Student: Which surface of the target, tRNA 2-thiouridine synthesizing protein A from Gammaproteobacteria, does this nanobody cover? Here are the sequences.

Target: MDSSQLKIVTIDAIGQPCPMPLLMLKRALKANSITETKFHLISSDENSEVDILRYCQLHHLQCRFQMISDHEFHYEIAQNMQD

Starting nanobody: EVQLVESGGGLVQPGGSLRLSCVGSGRSLSNANFGWYRQAPGQEPEFLARILNDGRIRYADSVKGRFTISRDLAKSTVYLQMDYLKPEDTAVYYCNAQILTPFDIAWGQGTQVTVSS

Co-folded model of the target and the binder:
């Protein structure tokens, strides 16, 4: 596993209400190898944080979260590996 | 660590143009997503434009058709061309870079743009 060399796929879900950001993430996860890809999800829906974080927890994915504003939320999603 | 420095701000008359630059250093930004934002005192940043690592671009409706984001990866530089400037565009303008290995969002210090007669 070489996490420093992973492909980065950005999912721009700005303007998409719940549950669309999660559905777009699921599509990207299906279309890309989790061992070769990190995902950058961007959303504007205030309720998507709970859905995204819960999904990642249930599916054993590493998820990091930062908020730029009340209208812009950023997630890094990757294979959950021991460091 | 990524460091970003904005430049190109200043005083301009309504209807005028400015080109902002955002120069990055500290590591390769070839896989980064870049954004431009502006901020009035005491408010959250207002999103203006984003260019993704794969080249896709998004603009806020308030600036679509007047602002253009671009990048020069060889110079580690992101640009914001601002045309047909209005007094309402007066703000401090910031760039950021979203670095996904490891995850980090780096902000520049900001550059003042003032549109006034």
């Amino acid at each position: 596993m070489d996490s420093s060399q992973l492909k980065i796929v950005t999912i721009d879900a700005i303007g998409q209400p719940c549950p669309m950001p999660l559905l777009m993430l699921k599509r990207a996860l299906k279309a890309n190898s989790i061992t070769e890809t990190k995902f950058h999800l961007i959303s504007s829906d205030e309720n998507s944080e709970v859905d995204i974080l819960r999904y990642c927890q249930l599916h054993h994915l590493q998820c990091r979260f930062q908020m730029i504003s009340d209208h812009e939320f950023h997630y890094e999603i990757a294979q959950n590996m021991q460091d | 660590e990524v460091q970003l420095v904005e430049s190109g701000g200043g005083l301009v008359q309504p209807g005028g143009s400015l080109r902002l630059s955002c120069v990055g250093s500290g590591r390769s930004l070839s896989n980064a997503n870049f954004g431009w934002y502006r901020q009035a005192p005491g408010q959250e940043p207002e999103f203006l434009a984003r260019i993704l690592n794969d080249g896709r671009i998004r603009y806020a409706d308030s600036v679509k058709g007047r602002f253009t984001i671009s990048r020069d990866l060889a110079k580690s530089t992101v640009y914001l061309q601002m045309d047909y400037l209005k007094p309402e565009d007066t703000a401090v303008y910031y760039c950021n870079a979203q670095i996904l290995t490891p995850f980090d969002i780096a902000w520049g210090q900001g550059t003042q743009v003032t549109v006034s007669s």

Tutor: Mostly a face of beta strands, including target I8, T10, D12, H40, I42, I68, E72 and H74, met by all three CDRs and some framework residues. Numbering runs sequentially along each chain, with no antibody scheme. All structures and effects here are model predictions, untested by experiment. Each variant is built on and compared with the best design so far, the reference.

Student: What does N96Q/T101I do in the binder's CDR3?

Tutor: It is expected to hurt. Binder N96 only grazes target I68, and T101 rests against target S4. The variant cannot be placed reliably, so the contacts do not say whether the longer amide or the lost hydroxyl is responsible.

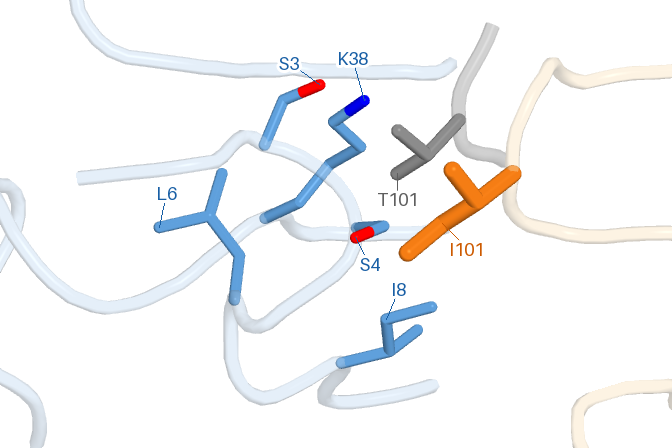
T101I near target S3, S4 and K38, with the old side chain gray, the new one orange and target residues blue. In every panel, a dashed line is a polar contact in that particular model; the discussion ignores those that don't recur across predictions.

Student: And N53G/R58N, in CDR2?

Tutor: Computed binding goes down. In the reference, binder N53 hydrogen-bonds to the backbone of target I8, and R58 forms a salt bridge with target D12. Glycine has no side chain and asparagine no charge, so both links are plausibly lost, though the new pose is uncertain.

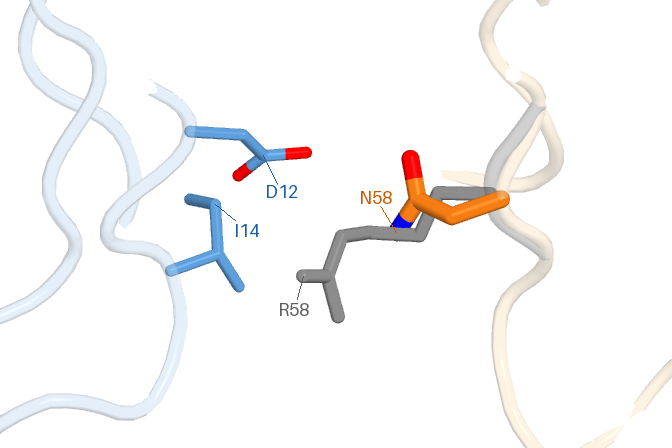
R58N laid onto the earlier pose, beside target D12 and I14.

Student: How about N53V/Q98E?

Tutor: The pair is computed to be unfavorable, with no dependable pose. Valine cannot make the side-chain hydrogen bond of binder N53. In CDR3, Q98 lies against target H40 and H74, where glutamate might be costly to shield from water.

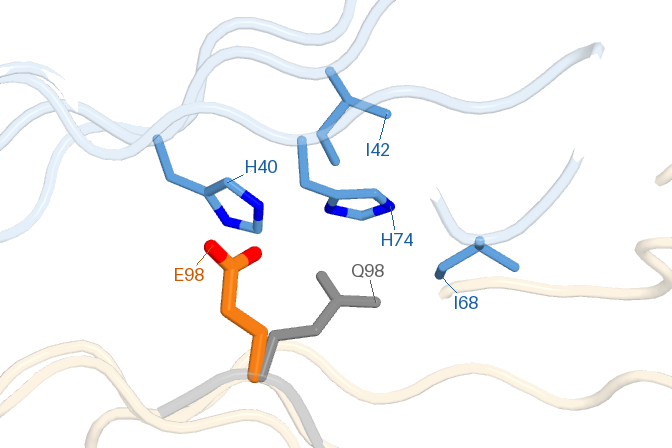
Q98E laid onto the earlier pose, near target H40 and H74.

Student: What comes of L52K/N53S?

Tutor: It is expected to reduce affinity. Lysine puts a charge where binder L52 leans on target T10, and serine may be too short to reach the target's I8 backbone. Both are guesses, since the variant's placement is unclear.

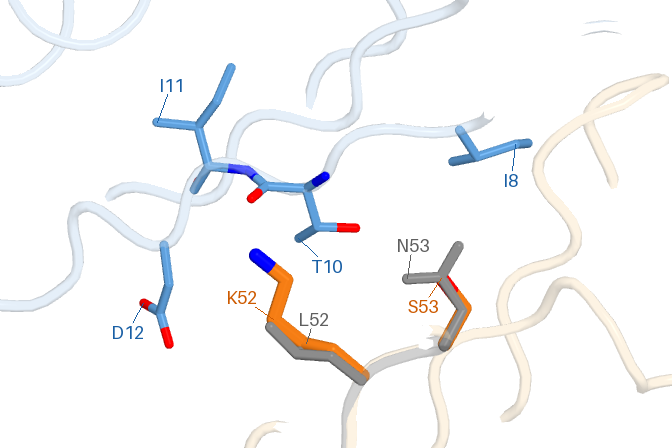
L52K/N53S laid onto the earlier pose, near target I8, T10 and D12.

Student: And R50K/F103Y?

Tutor: Computed binding is about unchanged, so the reference stays. The pose differs, however. In CDR2, R50 touches target I42 and pairs with E72, whereas K50 pairs with target E49 and touches F65. In CDR3, F103 covers target R64, Q66, H74 and E76, whereas Y103 lies along target Q62, C63 and R64, hydrogen-bonding to the C63 backbone. Even conservative substitutions can relocate a modelled binder.

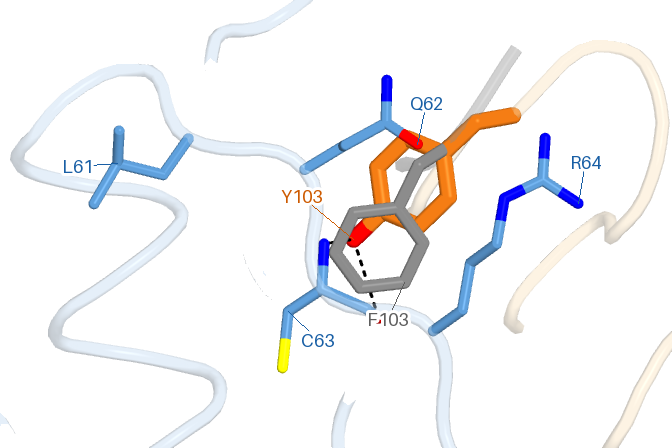
F103Y near target Q62, C63 and R64, with the old binder laid onto the new pose.

Student: What about L52F/Q98F?

Tutor: This is expected to help, and it becomes the reference. Binder F52 keeps leucine's contact with target T10 and extends to D12 and I42. Binder F98 meets target H40 and H74, as glutamine did, but with a flat ring suited to histidines. Broader packing probably outweighs the contacts lost between binder E44 and target D70, and binder I105 and target H74. Neither ring can be credited alone.

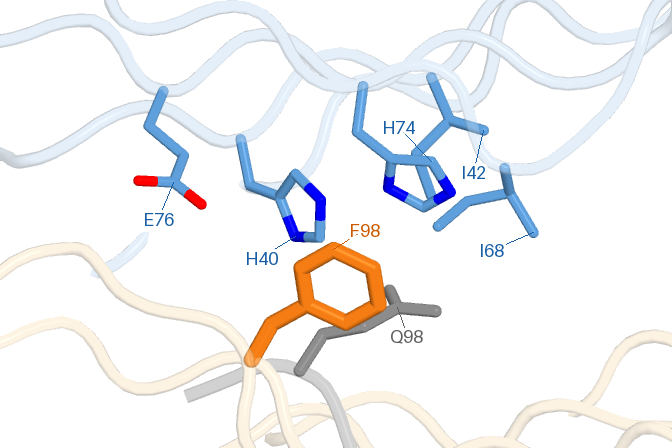
Q98F among target H40, I42, I68 and H74.

Student: What happens with F98Y/L100T/F103W/D104R, all in CDR3?

Tutor: Computed binding falls. Binder Y98 keeps target H40 but loses H74. T100 and W103 keep their predecessors' contacts, and position 104 has no lasting partner either way. Elsewhere, binder I105 regains target H74, but binder N31 leaves target I8 and F52 leaves target I42. The looser packing may explain the drop.

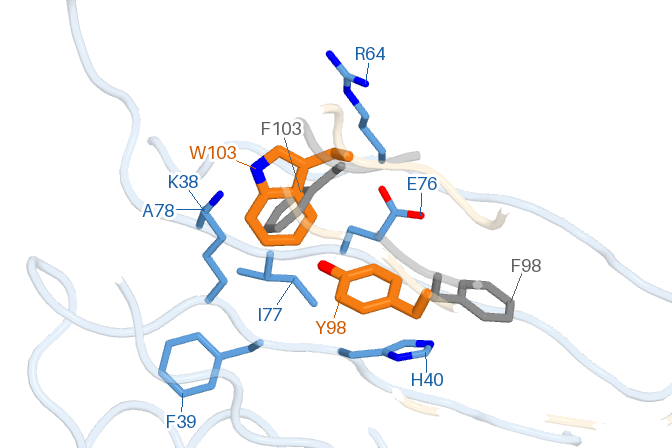
F103W and F98Y near target H40, R64 and E76.

Student: And N31P/R50L?

Tutor: It is expected to hurt badly, and no trustworthy pose emerges. Binder N31, in CDR1, touches target I8, and proline could reshape that loop. Leucine at binder position 50 might still suit target I42, but it cannot replace the salt bridge to target E72.

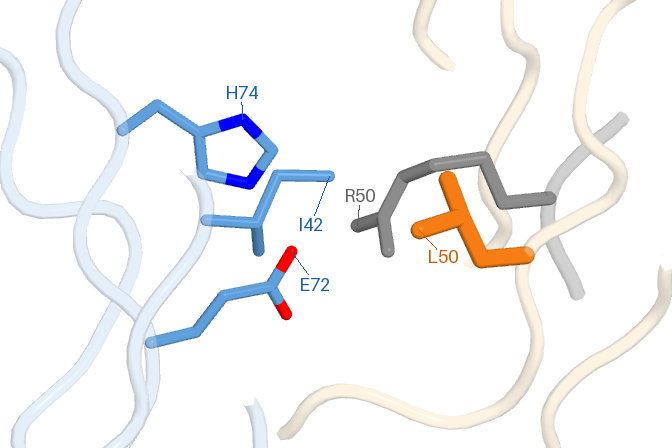
R50L beside target I42, E72 and H74.

Student: How does N33S/N53H fare?

Tutor: It is computed to be unfavorable. Binder N33, in CDR1, hydrogen-bonds to target T10 and H40, while the shorter serine only brushes H40. Binder H53 does better locally than the now loosely engaged N53, hydrogen-bonding to target T10 and the I8 backbone. Yet binder R50 trades target I42 for H74, and F52 loses target D12. The gains at the edge apparently fail to cover the losses.

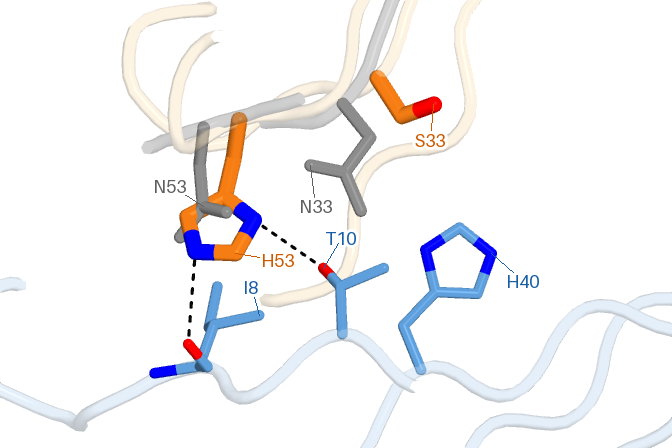
N53H and N33S near target I8, T10 and H40.

Student: What about N33E/L100Y?

Tutor: Computed binding goes up sharply, giving a new reference. Binder E33 keeps the hydrogen bonds to target T10 and H40 and adds packing against T10. Binder Y100 keeps leucine's contact with target I8 and its backbone hydrogen bond to K38, and now also lies against and hydrogen-bonds to target H40. Binder F103 gains target H40, H74 and Y75. Tyrosine offers both a broad ring and a polar tip, which may suit this partly greasy, partly polar spot.

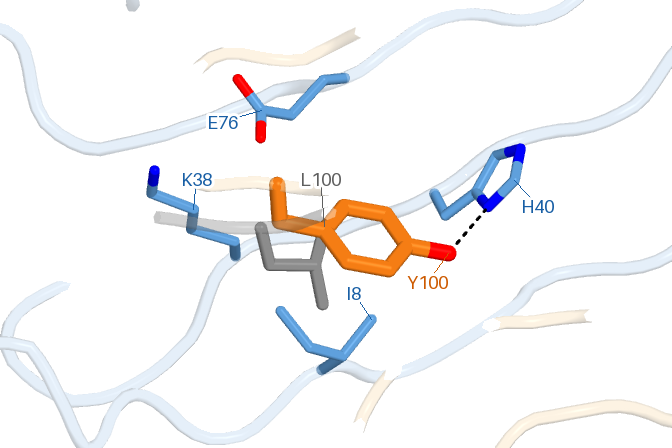
L100Y near target I8, K38, H40 and E76.

Student: And R56K/Y100L?

Tutor: That is expected to reduce affinity greatly. Binder R56, in CDR2, hydrogen-bonds to the target's T10 backbone, which lysine may not manage, and leucine lacks the hydroxyl that Y100 offers target H40. The pose is unresolved, and the two effects cannot be separated.

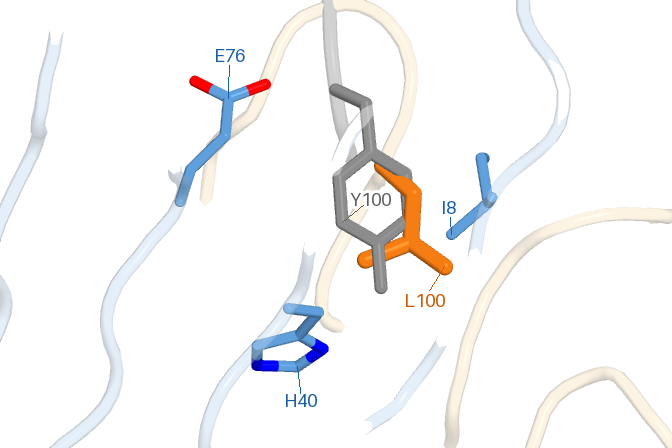
Y100L beside target I8, H40 and E76.

Student: What does F98L/Y100M do?

Tutor: It is computed to be strongly unfavorable, with no reliable placement. Binder F98 spans target H40, I68 and H74, and Y100 spans target I8 and H40. Both replacements are hydrophobic, which suggests that hydrophobicity alone cannot stand in for this pair of rings.

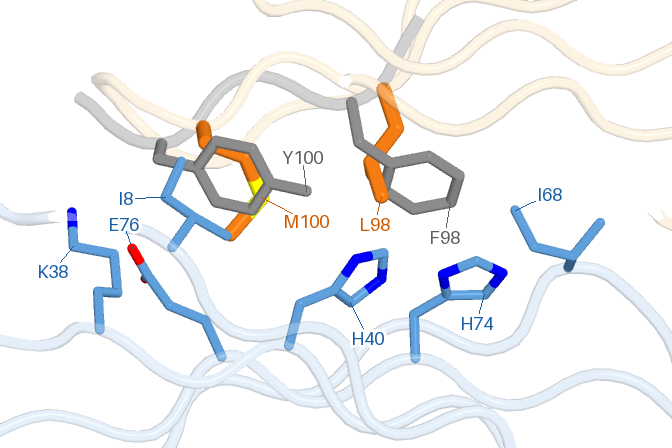
Y100M and F98L near target I8, H40, I68 and H74.

Student: And F52L/N96V/F103H/I105F?

Tutor: Computed binding drops steeply, and the pose is uncertain. Binder F52 and the widely engaged F103 both shrink, while a bulky ring replaces I105 against target Q66 and I68. Binder N96 had little contact to lose. Either lost packing or crowding could be responsible.

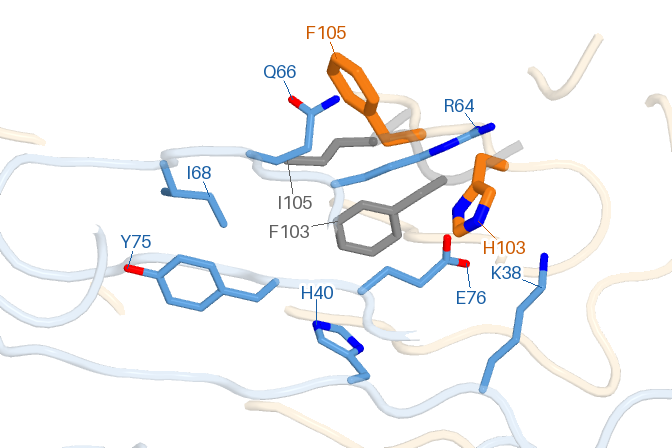
F103H and I105F laid onto the earlier pose, near target R64, Q66, I68 and E76.

Student: How about E33V/Y100L?

Tutor: It is expected to hurt. Binder V33 touches target H40 but gives up glutamate's hydrogen bonds and its contact with T10. Binder L100 still meets target I8, K38 and H40, and adds E76, but makes no hydrogen bond to H40. Binder F103 also leaves that histidine. New hydrogen bonds from binder N53 and R56 around target I8 and T10 seem not to compensate.

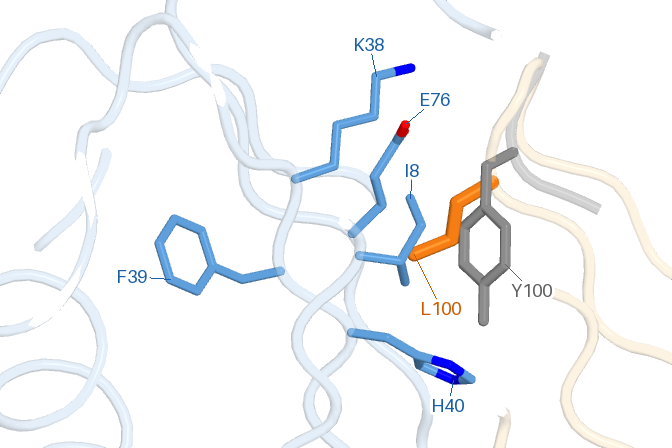
Y100L among target I8, K38, H40 and E76.

Student: And R56S/Y100L?

Tutor: It is expected to hurt considerably. Serine is probably too short to reach the target's T10 backbone as binder R56 does, and the tyrosine's hydrogen bond to target H40 is again given up. Without a credible pose, that remains inference.

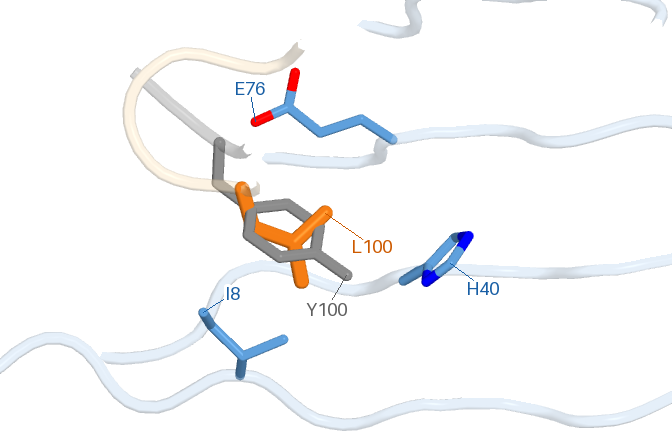
Y100L near target I8, H40 and E76.

Student: What about E33I/R56K/D104E/I105V?

Tutor: This set is expected to enhance affinity, and it becomes the reference. Binder I33 replaces hydrogen bonds with nonpolar packing against target T10 and H40, whereas valine reached only H40. Binder K56 has no stable contact, E104 skims target Q66 as aspartate did, and V105 keeps target I68 but loses Q66. Binder N31 gains a hydrogen bond to the target's L6 backbone. The contacts do not single out a cause, but since R56K is tolerated here, Y100L looks the likelier culprit in R56K/Y100L.

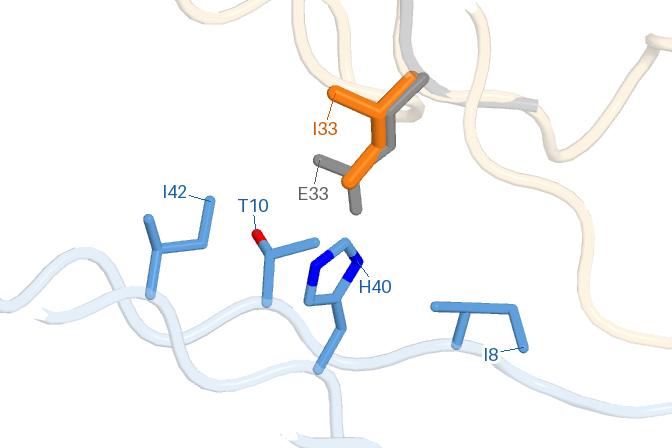
E33I near target I8, T10, H40 and I42.

Student: What comes of R58N/Y100L?

Tutor: Computed binding goes far down. Binder R58 lies against target D12 and I14 and forms a salt bridge with D12, while asparagine hardly reaches either. Binder L100 still touches target I8 and H40 but lacks the hydrogen bonds to K38 and H40. Binder N31 loses target L6 and I8, and I33 loses target T10. Binder K56 takes over the D12 salt bridge, evidently without rescuing the variant.

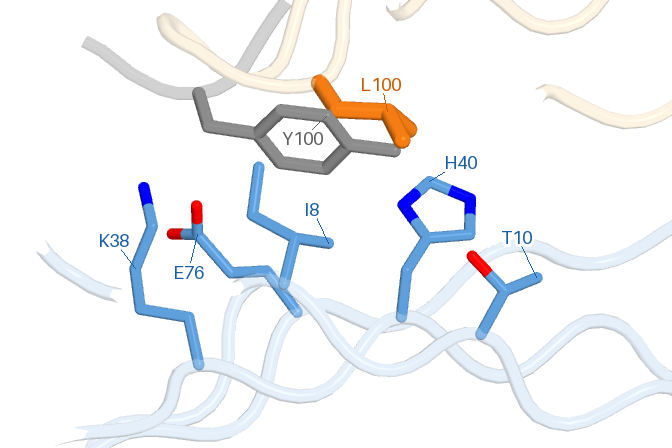
Y100L near target I8, T10, K38 and H40.

Student: And Y100L/T101N?

Tutor: It is computed to be very unfavorable. Binder L100 keeps the packing and the backbone bond to target K38, but not the hydrogen bond to H40. Binder T101 has no steady partner, and N101 just grazes target K38. Binder N31, I33 and F103 lose target L6, T10 and R64, respectively, suggesting a wider loosening.

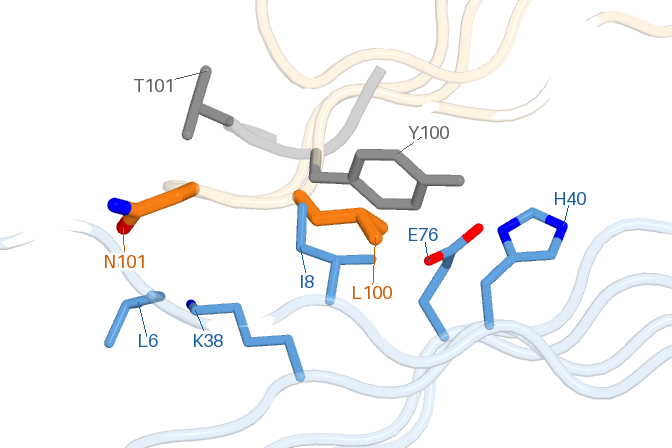
Y100L/T101N near target I8, K38 and H40.

Student: What does S30I/T101N do?

Tutor: It is expected to reduce affinity substantially. Binder position 30, in CDR1, has no lasting contact before or after. Binder N101 gains contacts with target S3, S4 and K38, including hydrogen bonds to K38 and the S3 backbone. But binder N31 again loses target L6 and I8, and I33 loses T10. Contacts near the target's chain end may be a poor trade for those, and T101N may share the blame in Y100L/T101N.

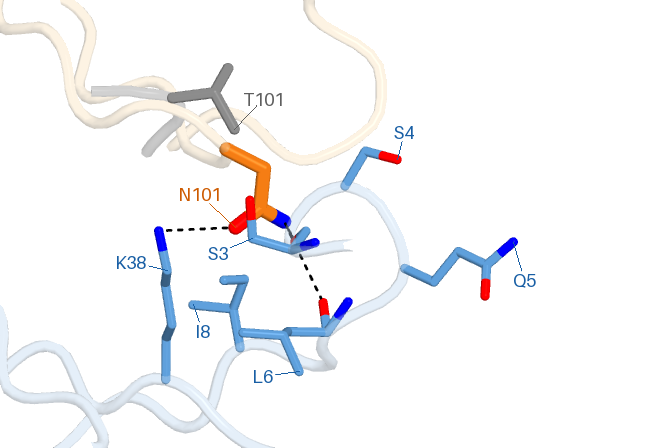
T101N near target S3, S4 and K38.

Student: Which design comes out best overall?

Tutor: The one carrying N33I/L52F/R56K/Q98F/L100Y/D104E/I105V. Its predicted binding is far better than the start's, and its interface is modelled with confidence.

Its sequence is: EVQLVESGGGLVQPGGSLRLSCVGSGRSLSNAIFGWYRQAPGQEPEFLARIFNDGKIRYADSVKGRFTISRDLAKSTVYLQMDYLKPEDTAVYYCNAFIYTPFEVAWGQGTQVTVSS

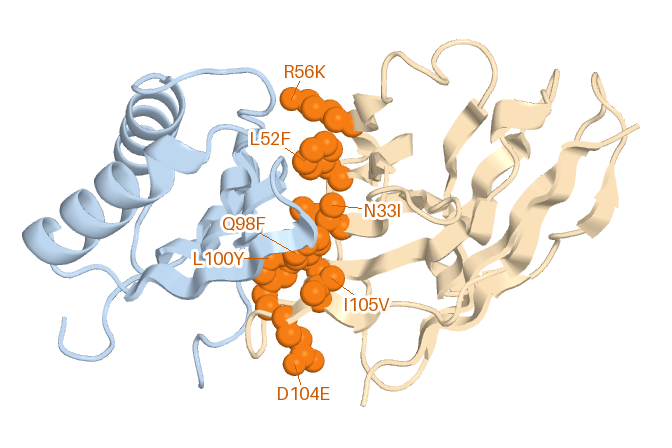
The final complex, with the target pale blue, the binder pale orange and the side chains that differ from the start as orange spheres.

Student: So what does this target want from a binder?

Tutor: The predictions favor aromatic rings around target H40 and H74: binder F98, F103 and Y100, which also hydrogen-bonds to H40. Every variant that removes this tyrosine fares worse, although always alongside another substitution. Binder F52 covers target T10, D12 and I42, and position 33 appears to need enough reach to meet both target T10 and H40, with either polar or nonpolar chemistry. Binder Y37, V105 and W107 surround target I68.

They also favor keeping binder R50 and R58, paired with target E72 and D12, and N31 and N53, whose amides can bond to the target backbone. Binder positions 56 and 104 look less demanding. With the caution that substitutions always come in groups, the predictions argue against shrinking the rings, putting charges at binder positions 52 or 98, neutralizing those two arginines, or gaining peripheral contacts at the expense of packing on the strands.